Refining a nanobody against a Solitalea MIP18 family-like protein

The nanobody covers a largely helical face of its target, a MIP18 family-like domain-containing protein from Solitalea. This surface mixes exposed hydrophobic side chains with a run of acidic ones and adjoins the target's N-terminal tail.

Target sequence: MKIDLLNEKPFFIAELYEVLRDVIDPELGINVVDLGLIYNIEAGEDSKEINVTMTLSTPGCPMGQFITNSIWEKIKSIHADWQVDVNVVWEPEWSVDKISEHGRHQLGLE

Starting nanobody: EVQLQASGGGFVQPGGSLRLSCAASGATSSRSVSGWFRQAPGKEREFVSAITSGSVPIHYYADSVKGRFTISRDNSKNTVYLQMNSLRAEDTATYYCAWGVYYGDTPFEEYWGQGTQVTVSS

Predicted structure:
Amino acid sequence: MKIDLLNEKPFFIAELYEVLRDVIDPELGINVVDLGLIYNIEAGEDSKEINVTMTLSTPGCPMGQFITNSIWEKIKSIHADWQVDVNVVWEPEWSVDKISEHGRHQLGLE
Amino acid sequence: EVQLQASGGGFVQPGGSLRLSCAASGATSSRSVSGWFRQAPGKEREFVSAITSGSVPIHYYADSVKGRFTISRDNSKNTVYLQMNSLRAEDTATYYCAWGVYYGDTPFEEYWGQGTQVTVSS
Repeated sequence: MKIDLLNEKPFFIAELYEVLRDVIDPELGINVVDLGLIYNIEAGEDSKEINVTMTLSTPGCPMGQFITNSIWEKIKSIHADWQVDVNVVWEPEWSVDKISEHGRHQLGLE
Repeated sequence: EVQLQASGGGFVQPGGSLRLSCAASGATSSRSVSGWFRQAPGKEREFVSAITSGSVPIHYYADSVKGRFTISRDNSKNTVYLQMNSLRAEDTATYYCAWGVYYGDTPFEEYWGQGTQVTVSS
């Protein structure tokens, strides 16, 4: 039985968030979801498009392109026939407050 | 491989409450999304709620149930729950649980329970 995106899109989106826990920020060693870098994921059934809206910890992050490419590749590995766009935004500004409790614990901030 | 057992349905008056349970058994991974769908006779199956498996889970709700239903998960029992409050006649449906399990190198494997009936009537 397959998820019907017309009526069941939130479950599909939830699955995409779980996939992205495999993508690790190489500077912090924490996955991008727990770092709070993923602001939104949208999916369009008719167009077969997935759009990820995310940010980076700083605008000059040297690993920024590596992280965005890793997100793209990970989603494509699961949904090869979908178009995947990863869009970096700077508003709202990322801060350490967006790191999950699990992520803060892993960094020794608690 | 994974088997889901849904329970907790029943008859309830409008305004009442029920708590659904969905227990997973078999080979499961630590990475999954669990949720509830419902289908009334003659209607399309619709999404109700979902929860991710992480230590700080993400919760999703259909607009029609927000504020009335609460999804939760007990990872030690591999069980997801749906607390349904302020029930209405339009909540009458067969409720199905689903578990999307992530094995890391393939699309999610999606498993479905048999369903449990919820009937809201005076």

All structures and outcomes here are computed predictions, evaluated at the interface, and none is measured. Numbering is sequential along each chain, with no antibody scheme. Swaps are always in the nanobody, and the starting design is the first lead.

Round 1 combines Gly54Ser, Ala98Asp, Phe108Arg and Glu110Leu. Gly54 grazes target Glu18, and Ala98 target Phe11. In CDR3, Phe108 lies against target Glu15, Glu18 and Val19, and Glu110 against target Ile3. The variant scores far below the current lead, with no reliable binding pose. New charges beside hydrophobic surface may be responsible.

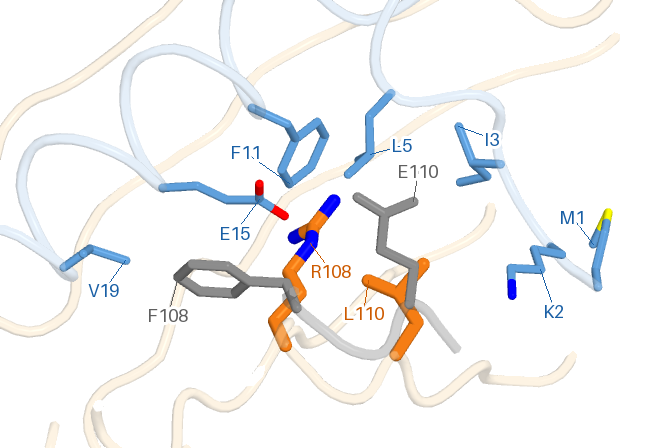
Phe108Arg and Glu110Leu near target Ile3, Glu15 and Val19, with old side chains gray, new ones orange and target residues blue. These views use one predicted model apiece and draw its polar contacts as dashes; the discussion ignores those that don't recur across predictions.

Round 2 makes Ser32Asn in CDR1 and Thr106Ser in CDR3, where the old residues brush target Glu18 and Ile78, respectively. The pair scores above the current lead and is carried forward. Both contacts stay faint and do not explain the gain.

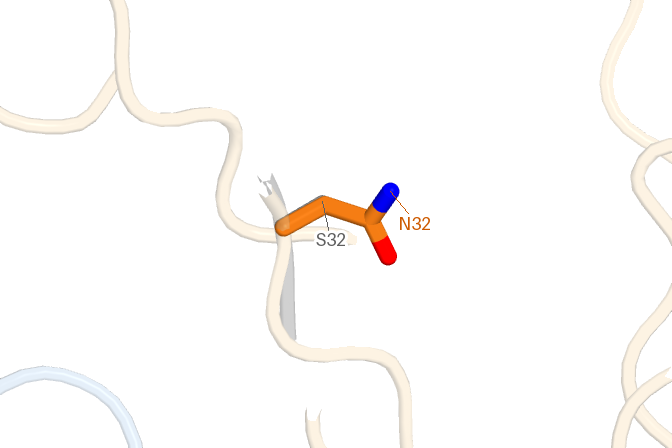
Ser32Asn, with no target residue near enough to draw.

Round 3 tries Arg31Tyr, Ser53Thr, Gly104Thr and Glu110Arg. Arg31 forms a salt bridge with target Asp22, Ser53 hydrogen-bonds to target Glu18, Gly104 skims target Asp22 and Lys74, and Glu110 bonds to the backbone of target Ile3. The result scores below the current lead. Arg110 gains salt bridges to target Glu8 and Glu15, but nanobody positions 45, 110 and 112 lose hydrogen bonds to the tail, which may outweigh the better charge match.

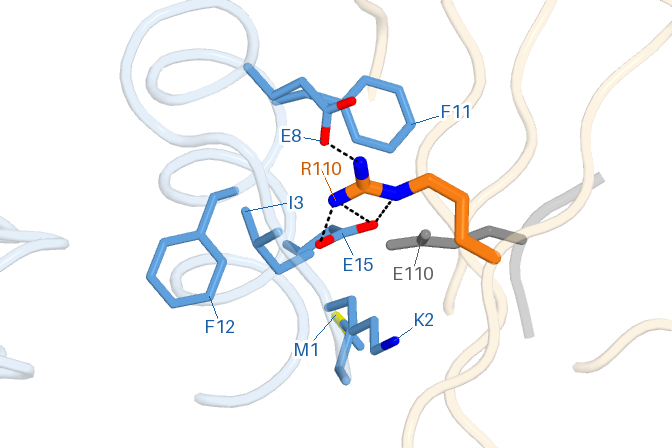
Glu110Arg among target Met1, Lys2, Ile3, Glu8 and Glu15.

Round 4 brings Ser53Thr, Ser55Tyr, Tyr102Asn and Pro107Leu. Ser53 bonds to target Glu18, Tyr102 meets target Val19 and Asp22, and Ser55 and Pro107 graze target His102 and Ile78, respectively. This set scores far below the current lead and yields no dependable pose. Losing the ring at 102 is one possible cause.

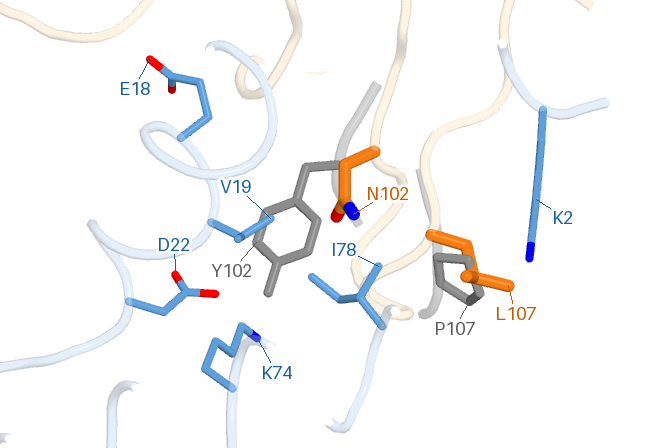
Tyr102Asn and Pro107Leu near target Val19, Asp22, Lys74 and Ile78.

Round 5 pairs Thr52Glu with Gly104Ser. Thr52 in CDR2 rests on target Glu18, while Gly104 lightly contacts target Asp22 and Lys74. The design scores below the current lead. It docks differently, with Glu52 bonding to the backbone of target Phe12, Ile13 and Ala14, perhaps because target Glu18 repels the added acid.

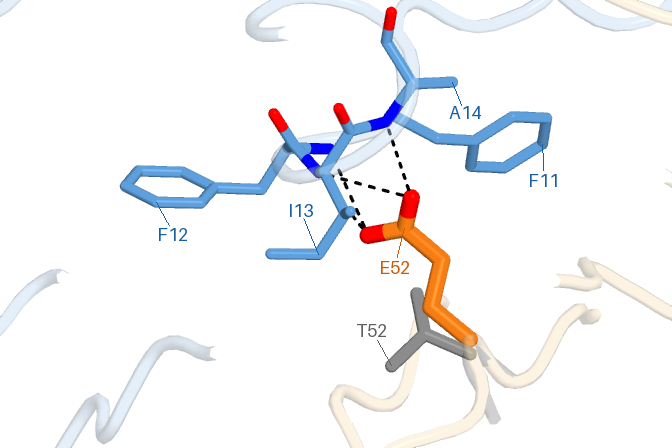
Thr52Glu beside target Phe11, Phe12, Ile13 and Ala14, with the old binder laid onto the new pose.

Round 6 introduces Asn32Lys, Ser55Ala, Gly104Ile and Phe108Tyr. The first three positions hardly reach the target, whereas Phe108 covers target Glu15, Glu18 and Val19. Scoring far below the current lead, the variant has no trustworthy pose. Extra bulk in CDR3 may fit poorly.

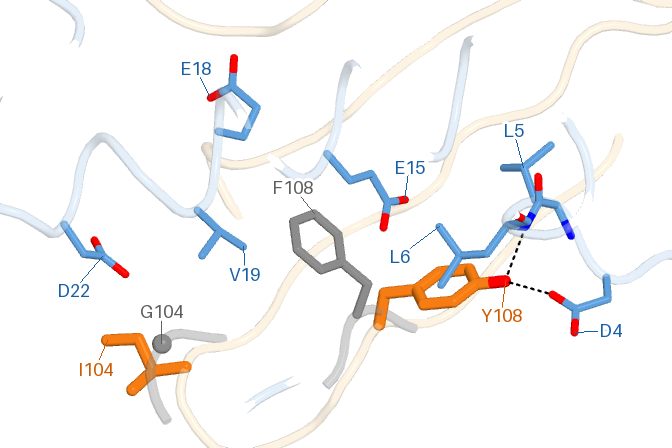
Phe108Tyr and Gly104Ile with target Glu15, Glu18, Val19 and Asp22.

Round 7 alters CDR2 through Thr52Arg and Ile58Val, whose old side chains lean on target Glu18 and Tyr17, respectively. Together they score far below the current lead, and the docking is uncertain. Designs with either charge at 52 have now lost ground, suggesting that compact size matters there, though neither swap comes alone.

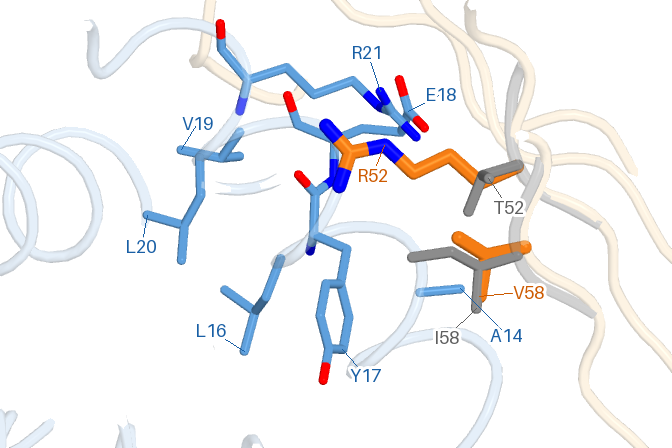
Thr52Arg and Ile58Val near target Ala14, Tyr17 and Glu18, with the variant laid onto the earlier design's pose.

Round 8 tests Asn32Ser and Glu110Ser. Asn32 brushes target Glu18, and Glu110 holds target Ile3 while sitting near the like-charged target Glu15. The pair scores below the current lead. Ser110 only grazes target Leu5, and nanobody Arg45 and Trp112 again lose their bonds to the tail. That looser hold is a plausible cause, although undoing Ser32Asn may contribute.

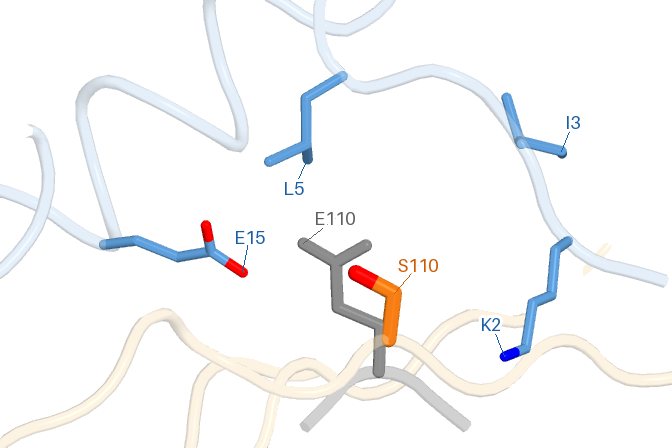
Glu110Ser beside target Lys2, Ile3, Leu5 and Glu15.

Round 9 makes Thr28Ile, Gly100Arg and Asp105Asn. Thr28 has no lasting contact. In CDR3, Gly100 skims target Phe11 and Glu15, and Asp105 forms a salt bridge with target Lys74. This design scores above the current lead and replaces it. Arg100 stretches along target Ile3, Leu5 and Phe11 and pairs with target Glu15, while Ile28 and Asn105 make no steady contact. Arginine's long chain and positive tip probably suit this partly greasy, partly acidic patch, although the gain belongs to all three swaps.

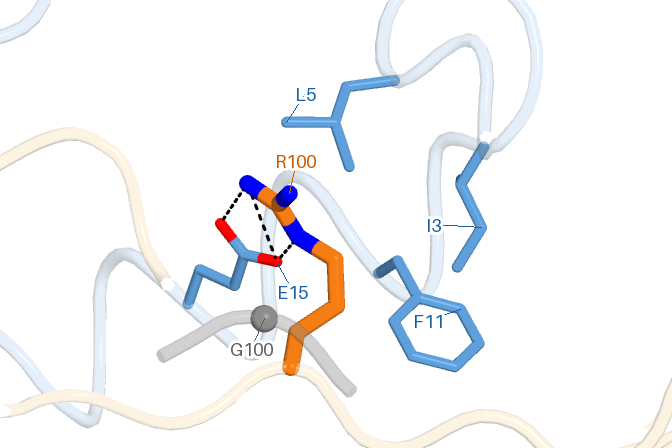
Gly100Arg among target Ile3, Leu5, Phe11 and Glu15.

Round 10 tries Gly54Glu, Arg100Met and Phe108Ser. Gly54 brushes target Arg21, Arg100 pairs with target Glu15, and Phe108 spans target Glu15, Glu18 and Val19. The trio scores far below the current lead. Met100 keeps hydrophobic contacts and Ser108 hydrogen-bonds to target Glu15, but these apparently cannot replace the salt bridge and the ring.

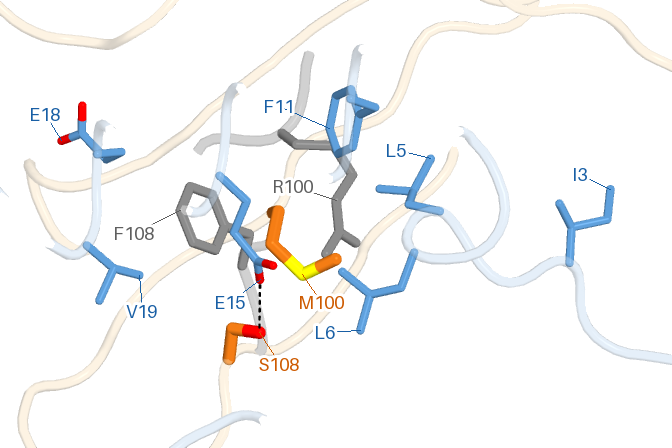
Arg100Met and Phe108Ser near target Leu5, Phe11, Glu15 and Val19.

Round 11 combines Val101Ile, at a position without steady contact, and Glu110Pro, where glutamate engages target Lys2 and Ile3. It scores far below the current lead. Pro110 scarcely reaches target Met1, and framework Phe37, Arg45 and Tyr96 lose tail contacts, again suggesting that Glu110 helps hold the tail in place.

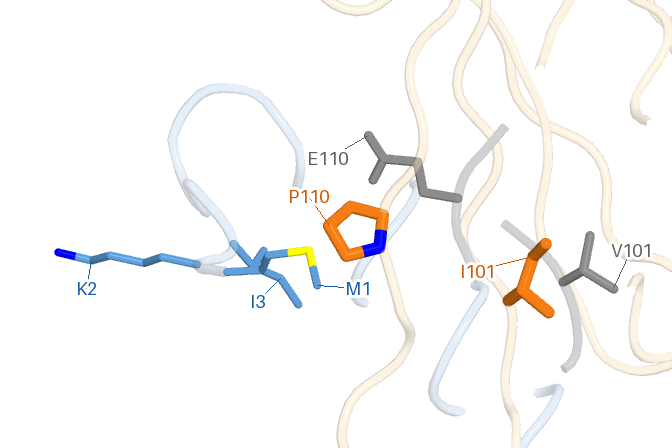
Glu110Pro and Val101Ile with target Met1, Lys2 and Ile3.

Round 12 introduces Arg31Tyr, Pro57Val, Val101Ile and Glu109Lys. Only Arg31, in CDR1, has steady contacts, with target Glu18, Arg21 and Asp22. The combination scores above the current lead, so all four swaps stay. Tyr31 lies against target Arg21 and Asp22, hydrogen-bonding to the latter, and nanobody Ser30 and Gly54 gain backbone hydrogen bonds. A neutral ring may suit these neighboring opposite charges. Arg31Tyr and Val101Ile both appeared in earlier losses, so a grouped result is no verdict on each member.

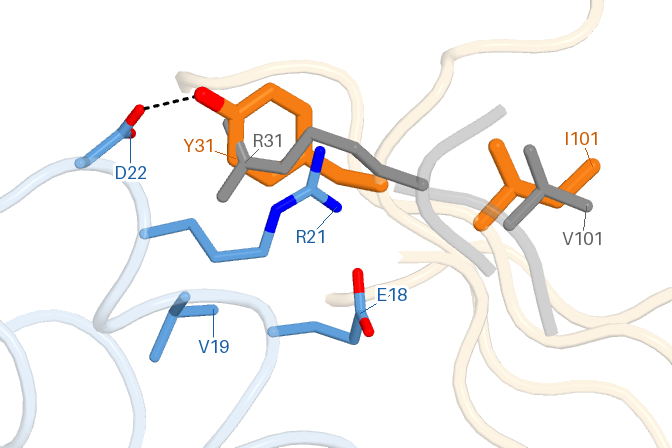
Arg31Tyr and Val101Ile with target Glu18, Val19, Arg21 and Asp22.

Round 13 pairs Gly35Ala with Phe108Ile. Gly35 grazes target Phe11, and Phe108 rests on target Glu15 and Val19. The variant scores far below the current lead, without a credible pose. Isoleucine may be a poor substitute for a flat ring, or alanine may crowd target Phe11.

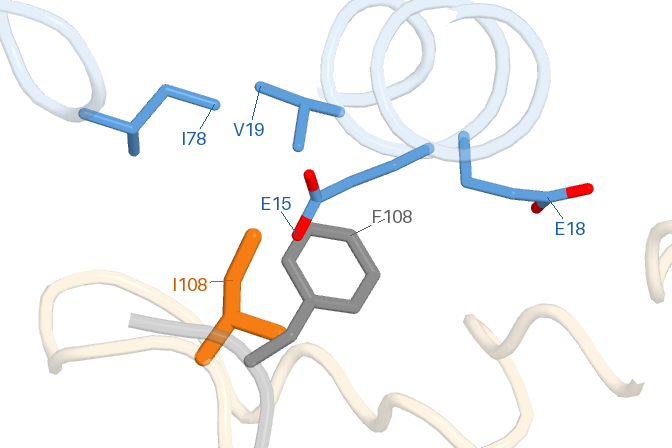
Phe108Ile near target Glu15, Glu18, Val19 and Ile78.

Round 14 tests Tyr31Arg, Arg100Lys, Ser106Thr and Glu110Thr. Tyr31 meets target Arg21 and Asp22, Arg100 links the tail to target Glu15, Ser106 lacks steady contact, and Glu110 holds target Lys2 and Ile3. These swaps score far below the current lead. Lys100 keeps the salt bridge and Thr106 reaches target Ile78, but positions 100 and 110 both release the tail, a likely cost.

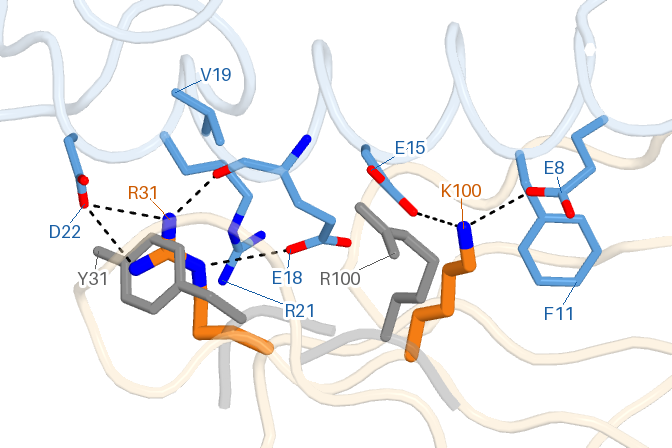
Tyr31Arg and Arg100Lys with target Phe11, Glu15, Arg21 and Asp22.

Round 15 makes Tyr31Arg and Arg100Ser, replacing the ring on target Arg21 and Asp22 and the long chain across target Ile3, Leu5, Phe11 and Glu15. The outcome is a score far below the current lead's. Ser100 hydrogen-bonds to target Glu15 but misses the tail. Arg31 forms salt bridges yet sits near the positive target Arg21. Both lost reach and repulsion may matter.

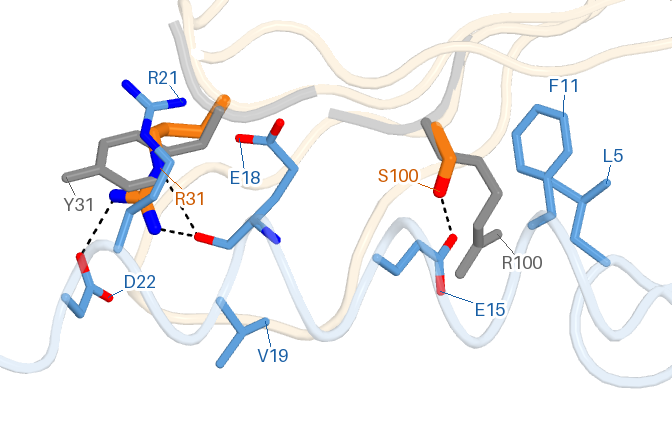
Tyr31Arg and Arg100Ser with target Leu5, Phe11, Glu15, Arg21 and Asp22.

Round 16 brings Tyr31Phe, Ile58Pro, Arg100His and Phe108Leu. Tyr31 bonds to target Asp22, Ile58 touches target Tyr17, and Arg100 and Phe108 both meet target Glu15. The design scores far below the current lead. Phe31 lacks the hydrogen bond, Pro58 leaves target Tyr17, His100 loses the tail and the salt bridge, and Leu108 misses target Val19. These losses probably add up.

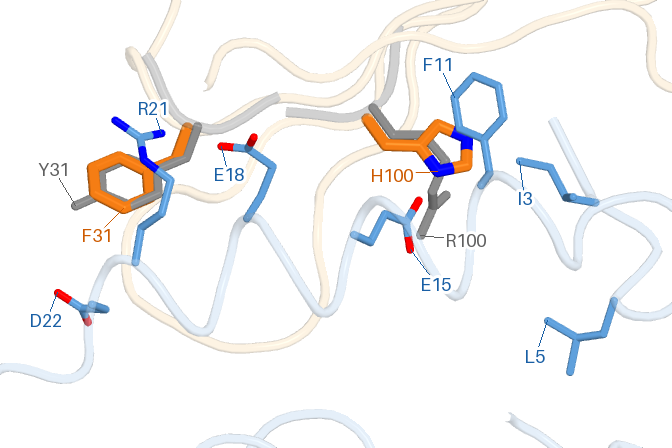
Arg100His and Tyr31Phe with target Ile3, Phe11, Glu15, Arg21 and Asp22.

The best design is the one from round 12, which scores far above the start and has a confidently predicted interface. It carries Thr28Ile, Arg31Tyr, Ser32Asn, Pro57Val, Gly100Arg, Val101Ile, Asp105Asn, Thr106Ser and Glu109Lys.

Final nanobody: EVQLQASGGGFVQPGGSLRLSCAASGAISSYNVSGWFRQAPGKEREFVSAITSGSVVIHYYADSVKGRFTISRDNSKNTVYLQMNSLRAEDTATYYCAWRIYYGNSPFKEYWGQGTQVTVSS

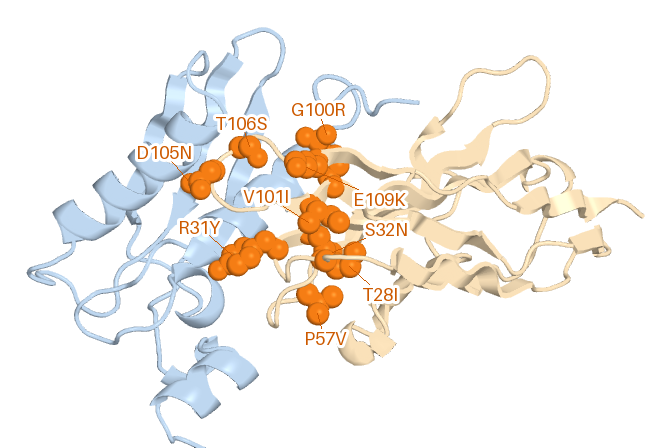
The final complex, with the target pale blue, the nanobody pale orange and side chains that differ from the start as orange spheres.

The predictions favor a binder that holds both the helical face and the tail. Nanobody Val33, Phe37, Phe47 and Ala50 give target Phe11 a hydrophobic surround. Position 100 favors arginine, which reaches target Ile3 and Leu5 while pairing with target Glu15. Position 110 favors glutamate, which joins Arg45 and Trp112 in bonding to the tail's backbone. Along the helix, the preferred design has tyrosine at 31 against target Arg21 and Asp22, small polar residues at 52 and 53 against target Glu18, and phenylalanine at 108 over target Glu15 and Val19.

Because the swaps come in groups, these preferences are inferences. They argue against long charged side chains at 52, shorter ones at 100, replacing Phe108, and giving up the hold on the tail for extra salt bridges.